Client: The target is an ATP-binding protein from Succinimonas: MITIQIPASMEQILVLRKNISEALPEQYRELTFKAELITEELLTNICKYAKNDTTLKVSFACGMSFIDRHPAFLIELADTGNEHNPFIHLKTSGIEGSIEERSIGGVGLHLVEEMASHFVYSWVDSKNKIQIFLNVE

The starting nanobody, numbered sequentially like the target, is: DVQLVESGGGLVQPGGSLRLSCAASESISSFYYMAWYRQGPGEQRELVAVIMSDGRTWYADSVKGRFTISRDNAKNMVYLLMSNLRPEDTAVYYCNRNSGSPWGQGTQVTVSS

Structure prediction before any mutation:
Amino acid sequence: MITIQIPASMEQILVLRKNISEALPEQYRELTFKAELITEELLTNICKYAKNDTTLKVSFACGMSFIDRHPAFLIELADTGNEHNPFIHLKTSGIEGSIEERSIGGVGLHLVEEMASHFVYSWVDSKNKIQIFLNVE
Amino acid sequence: DVQLVESGGGLVQPGGSLRLSCAASESISSFYYMAWYRQGPGEQRELVAVIMSDGRTWYADSVKGRFTISRDNAKNMVYLLMSNLRPEDTAVYYCNRNSGSPWGQGTQVTVSS
């Protein structure tokens, strides 16, 4: 897996799409759409709370990996922003359909939760790190 | 904030069809994607369909082959054509976009014999 450093800017989405296209094996090309969409949501989330902070750094990596010994395509984004787990923002009631109680990016991350086969958030080395696994078929 | 207004829901018999509409208060041509979600009674909101700015689409397994998402950038509209509706499709349907907007009121779809 090759890791790249990028600024927190949506202009970088084209670079990330090319990295996905190059890293995803031809036999799993059907995953490209899902991988690109998830990556856009993750980058959008970071850009929203970066708010022009030019010191915020983002790293991106993708490639074939494993989850529980099964092959999967991994998408990893990490940022140097303040600690924030977008997956445990329990201001949404879910059942009651609360709309505005979600954290910034919560709507977009529902999409990630629905599309990913597995996802992990961690706070390591003063970085937010999100890992998304897409099972291959 | 971009305002999103859903419409086109109603009461329909199993096997019937409906077309939902989503009107945006700003141009949708700049959005990376638009999506439909639904929330059934006592359930969490779930993703149903996605359409990207380049026209590519994705569907949840439960609706694949029955639902079609489309967009009309000139009219600032997103649609969900629902065919062969089942009681399990009963829900309030919502649209949204990348980066998230405040949820609209949604539109109720009820599939009942």

Consultant: All structures and effects of sequence changes here are inferred from computed predictions, not measured.

Client: In the first trial, would the nanobody with M34R and G100D be preferred over the starting design?

Consultant: Yes, it is predicted to bind clearly better and becomes the baseline. In CDR3, G100 only grazes the target, whereas D100 rests against target K48 and hydrogen-bonds to it through the backbone. An acid plausibly suits that lysine. Position 34 makes no steady contact either way, but the pose shifts, bringing binder F31 against target E11 and L14, so neither substitution can take sole credit.

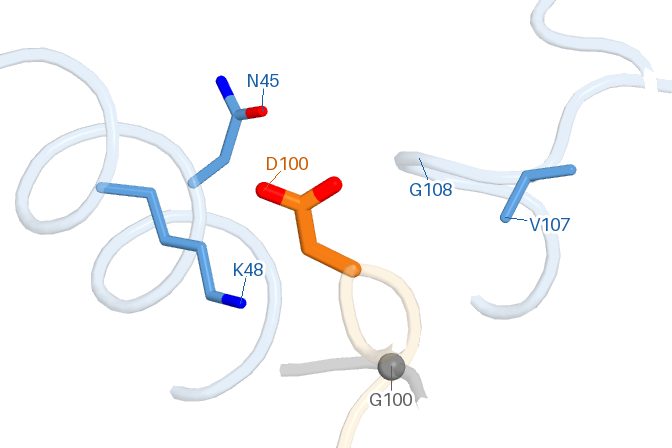
G100D near target N45, K48, V107 and G108, with the old side chain gray, the new one orange and target residues blue. Dashes in these pictures mark polar contacts in a single prediction; only those that persist from model to model count as bonds in the text.

Client: How do Y32I and W58V affect affinity?

Consultant: Predicted affinity falls sharply, so the baseline stays. Y32 in CDR1 lies against target M10, and W58 in CDR2 covers target F33 and M115. The variant has no reliable pose, so lost aromatic surface is only a possible cause.

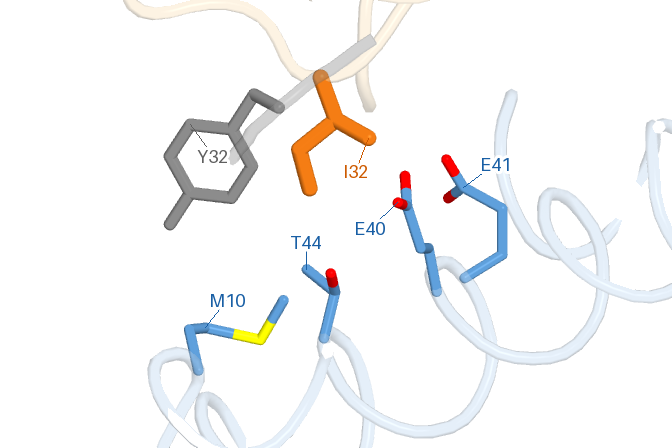
Y32I near target M10, E40, E41 and T44.

Client: What do Y32K and T57R do to the interaction?

Consultant: They loosen it greatly in the prediction and are discarded. Positive charges replace the tyrosine beside target M10 and a threonine that skims target F33. Both neighbors are hydrophobic, but without a dependable pose the cause is unresolved.

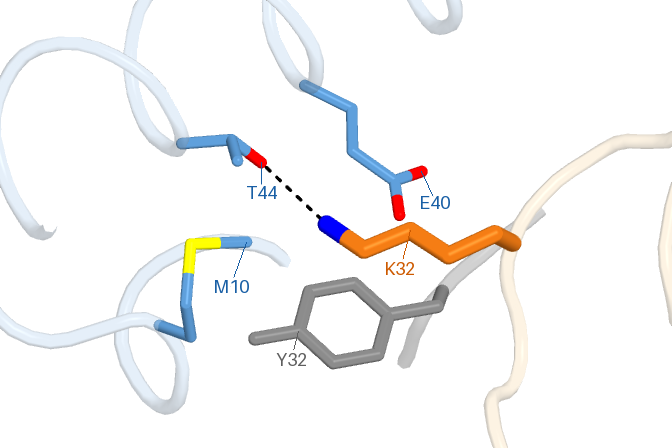
Y32K near target M10, E40 and T44.

Client: Does W58F tighten or loosen the complex?

Consultant: Neither; the modelled complex is about as strong, and the baseline keeps W58. Phenylalanine meets the same target residues, F33 and M115, suggesting that a smaller aromatic ring suffices. A new salt bridge between binder D54 and target R17 brings no evident benefit.

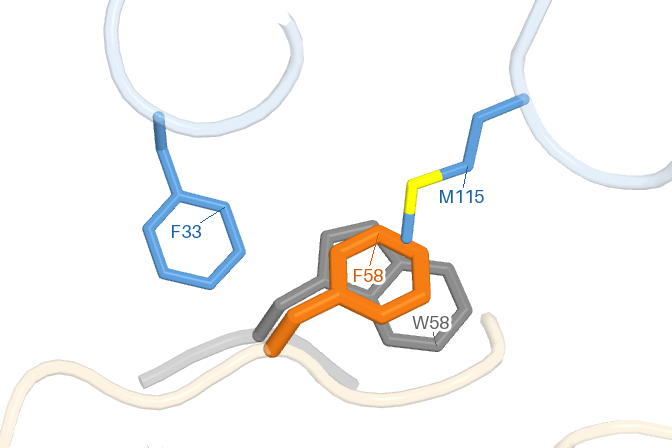
W58F beside target F33 and M115.

Client: What is the effect of Y32R with R56H?

Consultant: Negative, and strongly so in the prediction; the baseline stands. Besides replacing the tyrosine at target M10, this removes CDR2's R56, which lies along target F33 and forms a salt bridge with target E36. Histidine is shorter and mostly uncharged, but no trustworthy pose emerges to show which substitution matters.

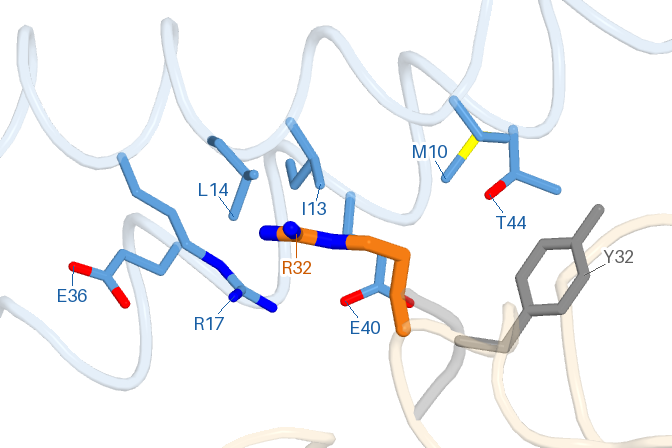
Y32R, overlaid on the earlier design's pose, near target M10, R17, E40 and T44.

Client: Do S53D and R56P reduce the hold on the target?

Consultant: Yes, the predicted hold is plainly reduced, and both are dropped. In CDR2, D53 turns serine's hydrogen bond with target R17 into a salt bridge. However, P56 keeps only the contact with target F33, giving up the bridge to target E36, and binder F31 leaves target L14. Those losses may outweigh the new charge pair.

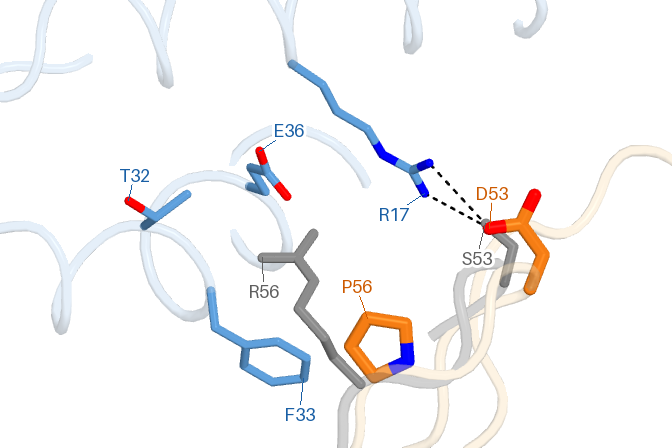
R56P and S53D near target R17, T32, F33 and E36.

Client: Would a variant with M52L and D54S be preferred over the baseline?

Consultant: Yes, it is expected to bind clearly better, and both substitutions carry forward. L52 keeps methionine's contacts with target F33 and E36 and adds L37. D54 sits near the like-charged target E36, whereas S54 hydrogen-bonds to it and leans on target R17. The pose shifts, and binder S53 gains hydrogen bonds to target E40. Better hydrophobic fit and relief of repulsion could both contribute.

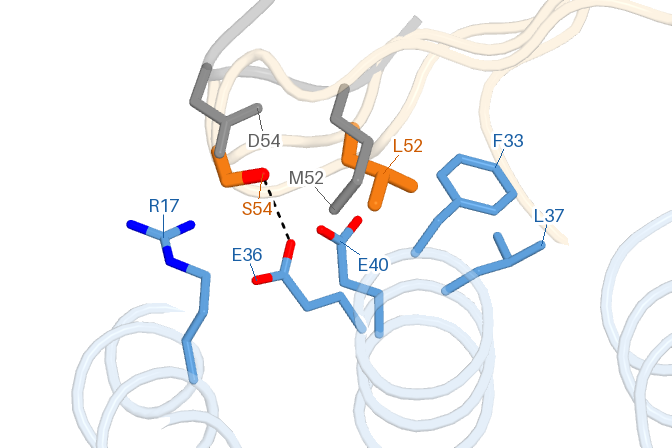
M52L and D54S near target R17, F33, E36, L37 and E40.

Client: How does affinity respond to R56S and S99R?

Consultant: Predicted affinity plainly decreases, so neither is kept. S56 still touches target F33 but loses T32 and the salt bridge to E36. In CDR3, S99 rests against target G108; arginine extends that contact along G106 and V107 and hydrogen-bonds to N45, but approaches the positive K48. The lost bridge and new repulsion are both plausible costs.

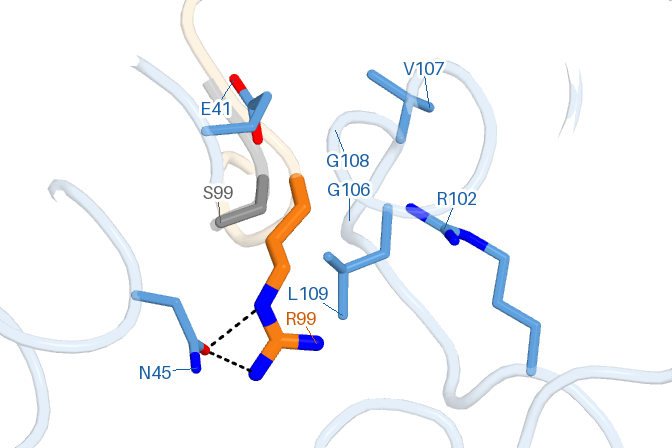
S99R near target N45, G106, V107 and G108.

Client: What do S30D and Y32N do to the interaction?

Consultant: They clearly tighten the predicted interaction, giving a new baseline. Y32 lies against target M10 and T44, while the smaller N32 hydrogen-bonds to T44. Position 30 has no lasting contact before or after. An aromatic ring at 32 appears dispensable, though this trial cannot separate the substitutions.

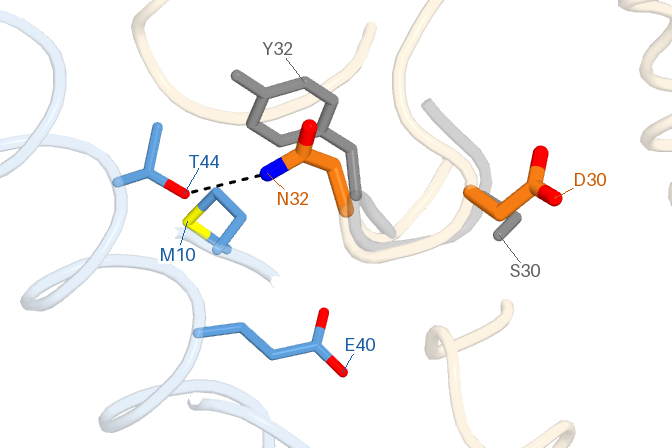
Y32N and S30D near target M10, E40 and T44.

Client: Do S53Y and S99D tighten or loosen the complex?

Consultant: They loosen the modelled complex greatly and are set aside. Y53 reaches target M10 and keeps the backbone bond to E40, but forfeits serine's side-chain bonds to R17 and E40. S99 hydrogen-bonds to target E41 in this baseline; D99 does not, perhaps because the acids repel. The pose also moves, pulling binder F31 off target E11, I13 and L14.

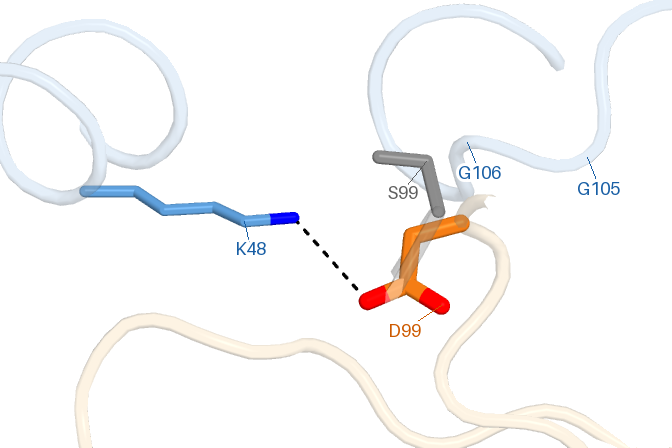
S99D near target K48, G105 and G106, with the old binder overlaid on the new pose.

Client: How do S54H and S99V affect binding?

Consultant: Negatively, by a clear predicted margin, so the baseline remains. H54 preserves serine's contacts with target R17 and E36. V99 touches target G108 but has no hydroxyl, and the hydrogen bonds to target E41 disappear. That makes 99 the likelier culprit, although binder S53 also loses its backbone bond to target E40.

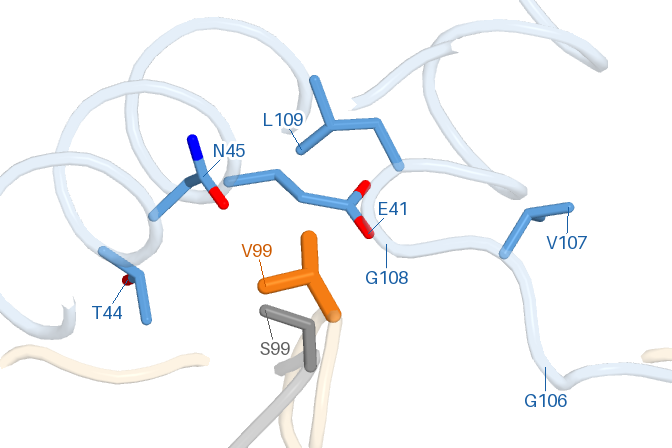
S99V near target E41, N45, V107 and G108.

Client: Does N32G reduce the hold?

Consultant: No, the predicted hold becomes clearly firmer, and this is now the baseline. Glycine gives up the hydrogen bond to target T44 and merely brushes M10 and E40. Elsewhere, binder N98 gains a hydrogen bond to target E41, and binder D100 to target Y49. Removing the side chain may let the loops settle more favorably.

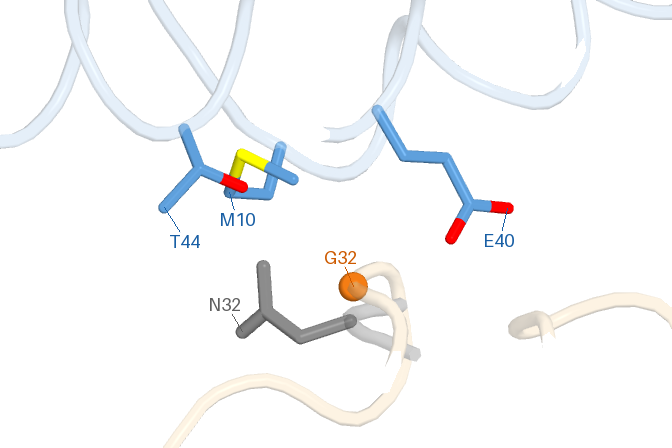
N32G near target M10, E40 and T44.

Client: Would the S53K variant be preferred?

Consultant: No, the baseline is predicted to bind far better and is retained. S53 hydrogen-bonds to both target R17 and E40. Lysine could in principle pair with E40, but it is much longer and shares R17's charge. With no credible pose, crowding and repulsion remain inferences.

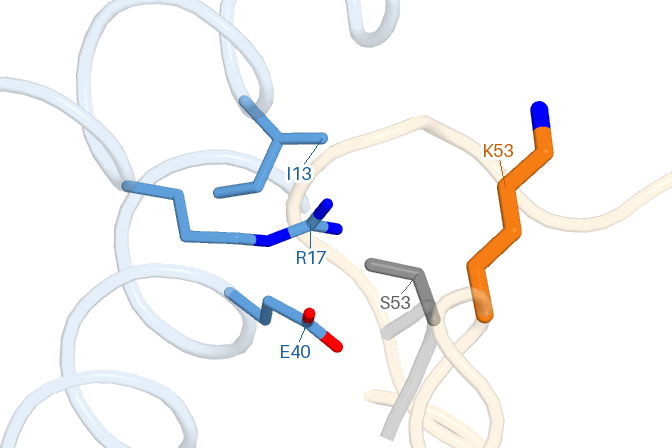
S53K, overlaid on the earlier design's pose, near target I13, R17 and E40.

Client: What happens to affinity with V50N and S53Y?

Consultant: Predicted affinity drops steeply, and neither carries forward. Asparagine replaces a hydrophobic CDR2 contact with target F33, while tyrosine puts a bulky ring where serine links target R17 and E40. The pose is too uncertain to interpret, but the result again fits a need for serine's compactness at 53.

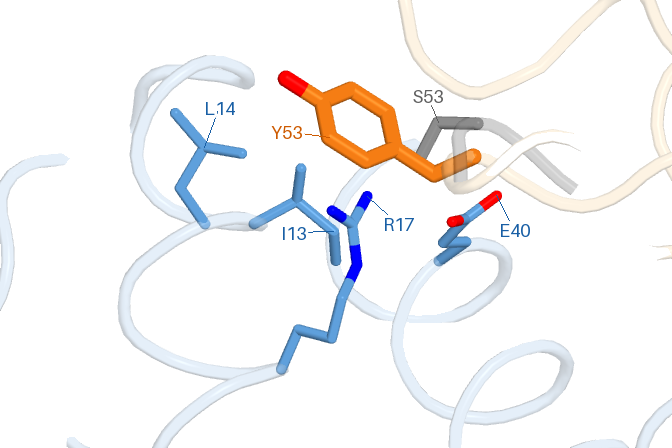
S53Y, overlaid on the earlier design's pose, near target I13, L14, R17 and E40.

Client: What do Y33T and S99V do to the interaction?

Consultant: They plainly loosen it in the prediction, leaving the baseline in place. Y33 in CDR1 spreads across target L37, E40, E41 and L111. Threonine still hydrogen-bonds to both glutamates but keeps only L37 among the packing partners. V99 touches target G106 and L109 but loses serine's bonds to E41 and the backbone of G108 and H110. The pose shifts, and either loss could matter.

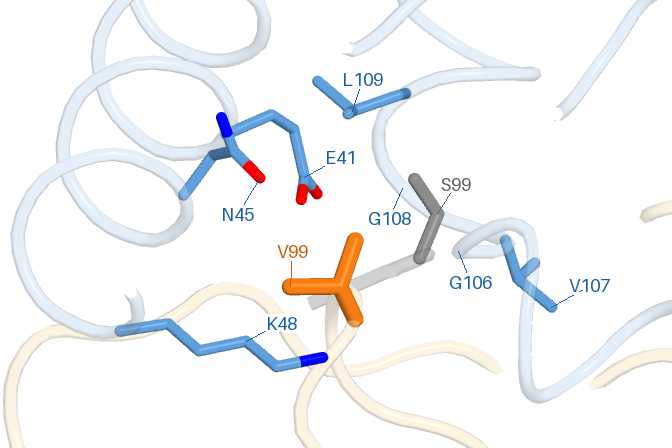
S99V near target E41, G106, G108 and L109.

Client: Do G32D and L52G tighten or loosen the complex?

Consultant: They loosen the modelled complex severely and are not adopted. D32 just grazes target T44 and brings an acid near E40. L52 fits against target F33, E36, L37 and E40, which glycine can scarcely reach, and binder S54 loses its contacts with target R17 and E36. The emptied space is a likely cost, though the added charge may contribute.

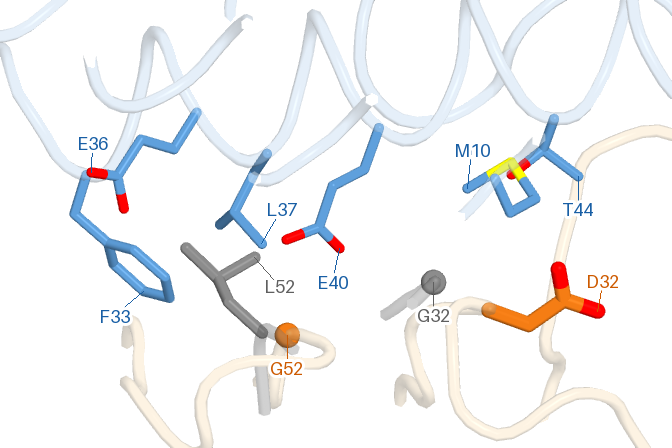
L52G and G32D near target F33, E36, L37, E40 and T44.

Client: What is the effect of F31T and L52N?

Consultant: Negative, with a large predicted loss, so the baseline holds. F31 in CDR1 covers target M10, E11, I13 and L14, whereas threonine only skims M10 and E40. N52 retains little of leucine's packing, the pose shifts, and binder S53 and S54 lose contacts with target R17. Both positions probably need hydrophobic bulk, though neither is isolated here.

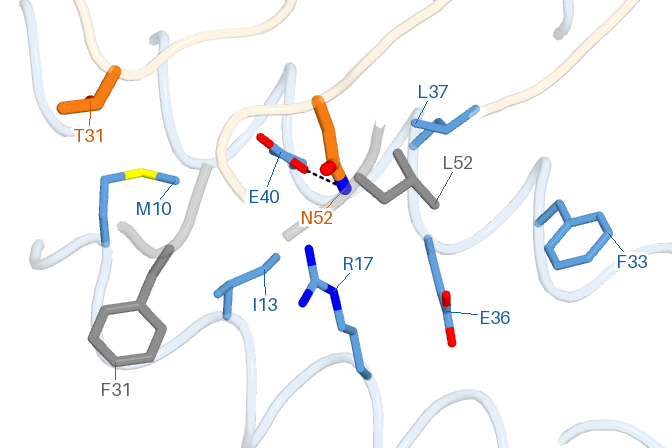
L52N and F31T near target M10, I13, R17, F33, L37 and E40.

Client: Which design is best overall?

Consultant: The one carrying S30D, Y32G, M34R, M52L, D54S and G100D. It has a confident modelled interface and is predicted to bind far better than the start: DVQLVESGGGLVQPGGSLRLSCAASESISDFGYRAWYRQGPGEQRELVAVILSSGRTWYADSVKGRFTISRDNAKNMVYLLMSNLRPEDTAVYYCNRNSDSPWGQGTQVTVSS

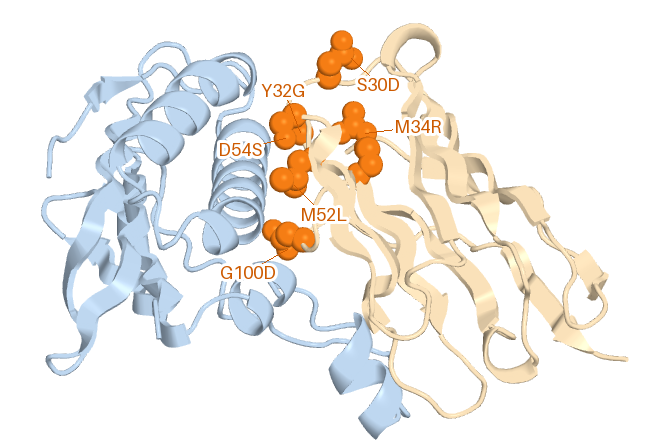
The final complex, with the target pale blue, the binder pale orange and side chains that differ from the start as orange spheres.

Client: What does this target want from a binder?

Consultant: The predictions favor hydrophobic cover on its helices: binder F31 over target M10, I13 and L14, binder Y33 over target L37 and L111, and binder L52 against target F33 and L37. At binder 58, tryptophan or phenylalanine serves against target F33. The nanobody's framework helps too, with Y37 and L47 meeting target L111.

They also favor small polar side chains beside the target's glutamates: binder S53 between R17 and E40, S54 at E36, and S99 at E41. Complementary charges fit nearby, with binder R56 pairing with target E36 and binder D100 with target K48. Glycine is favored at 32, while D30 and R34 have no demonstrated role of their own.

The predictions argue against long or bulky side chains at 53, replacing S99 or R56, and shrinking 31, 33 or 52. Most of those warnings come from paired substitutions; only the cost of lysine at 53 is shown alone.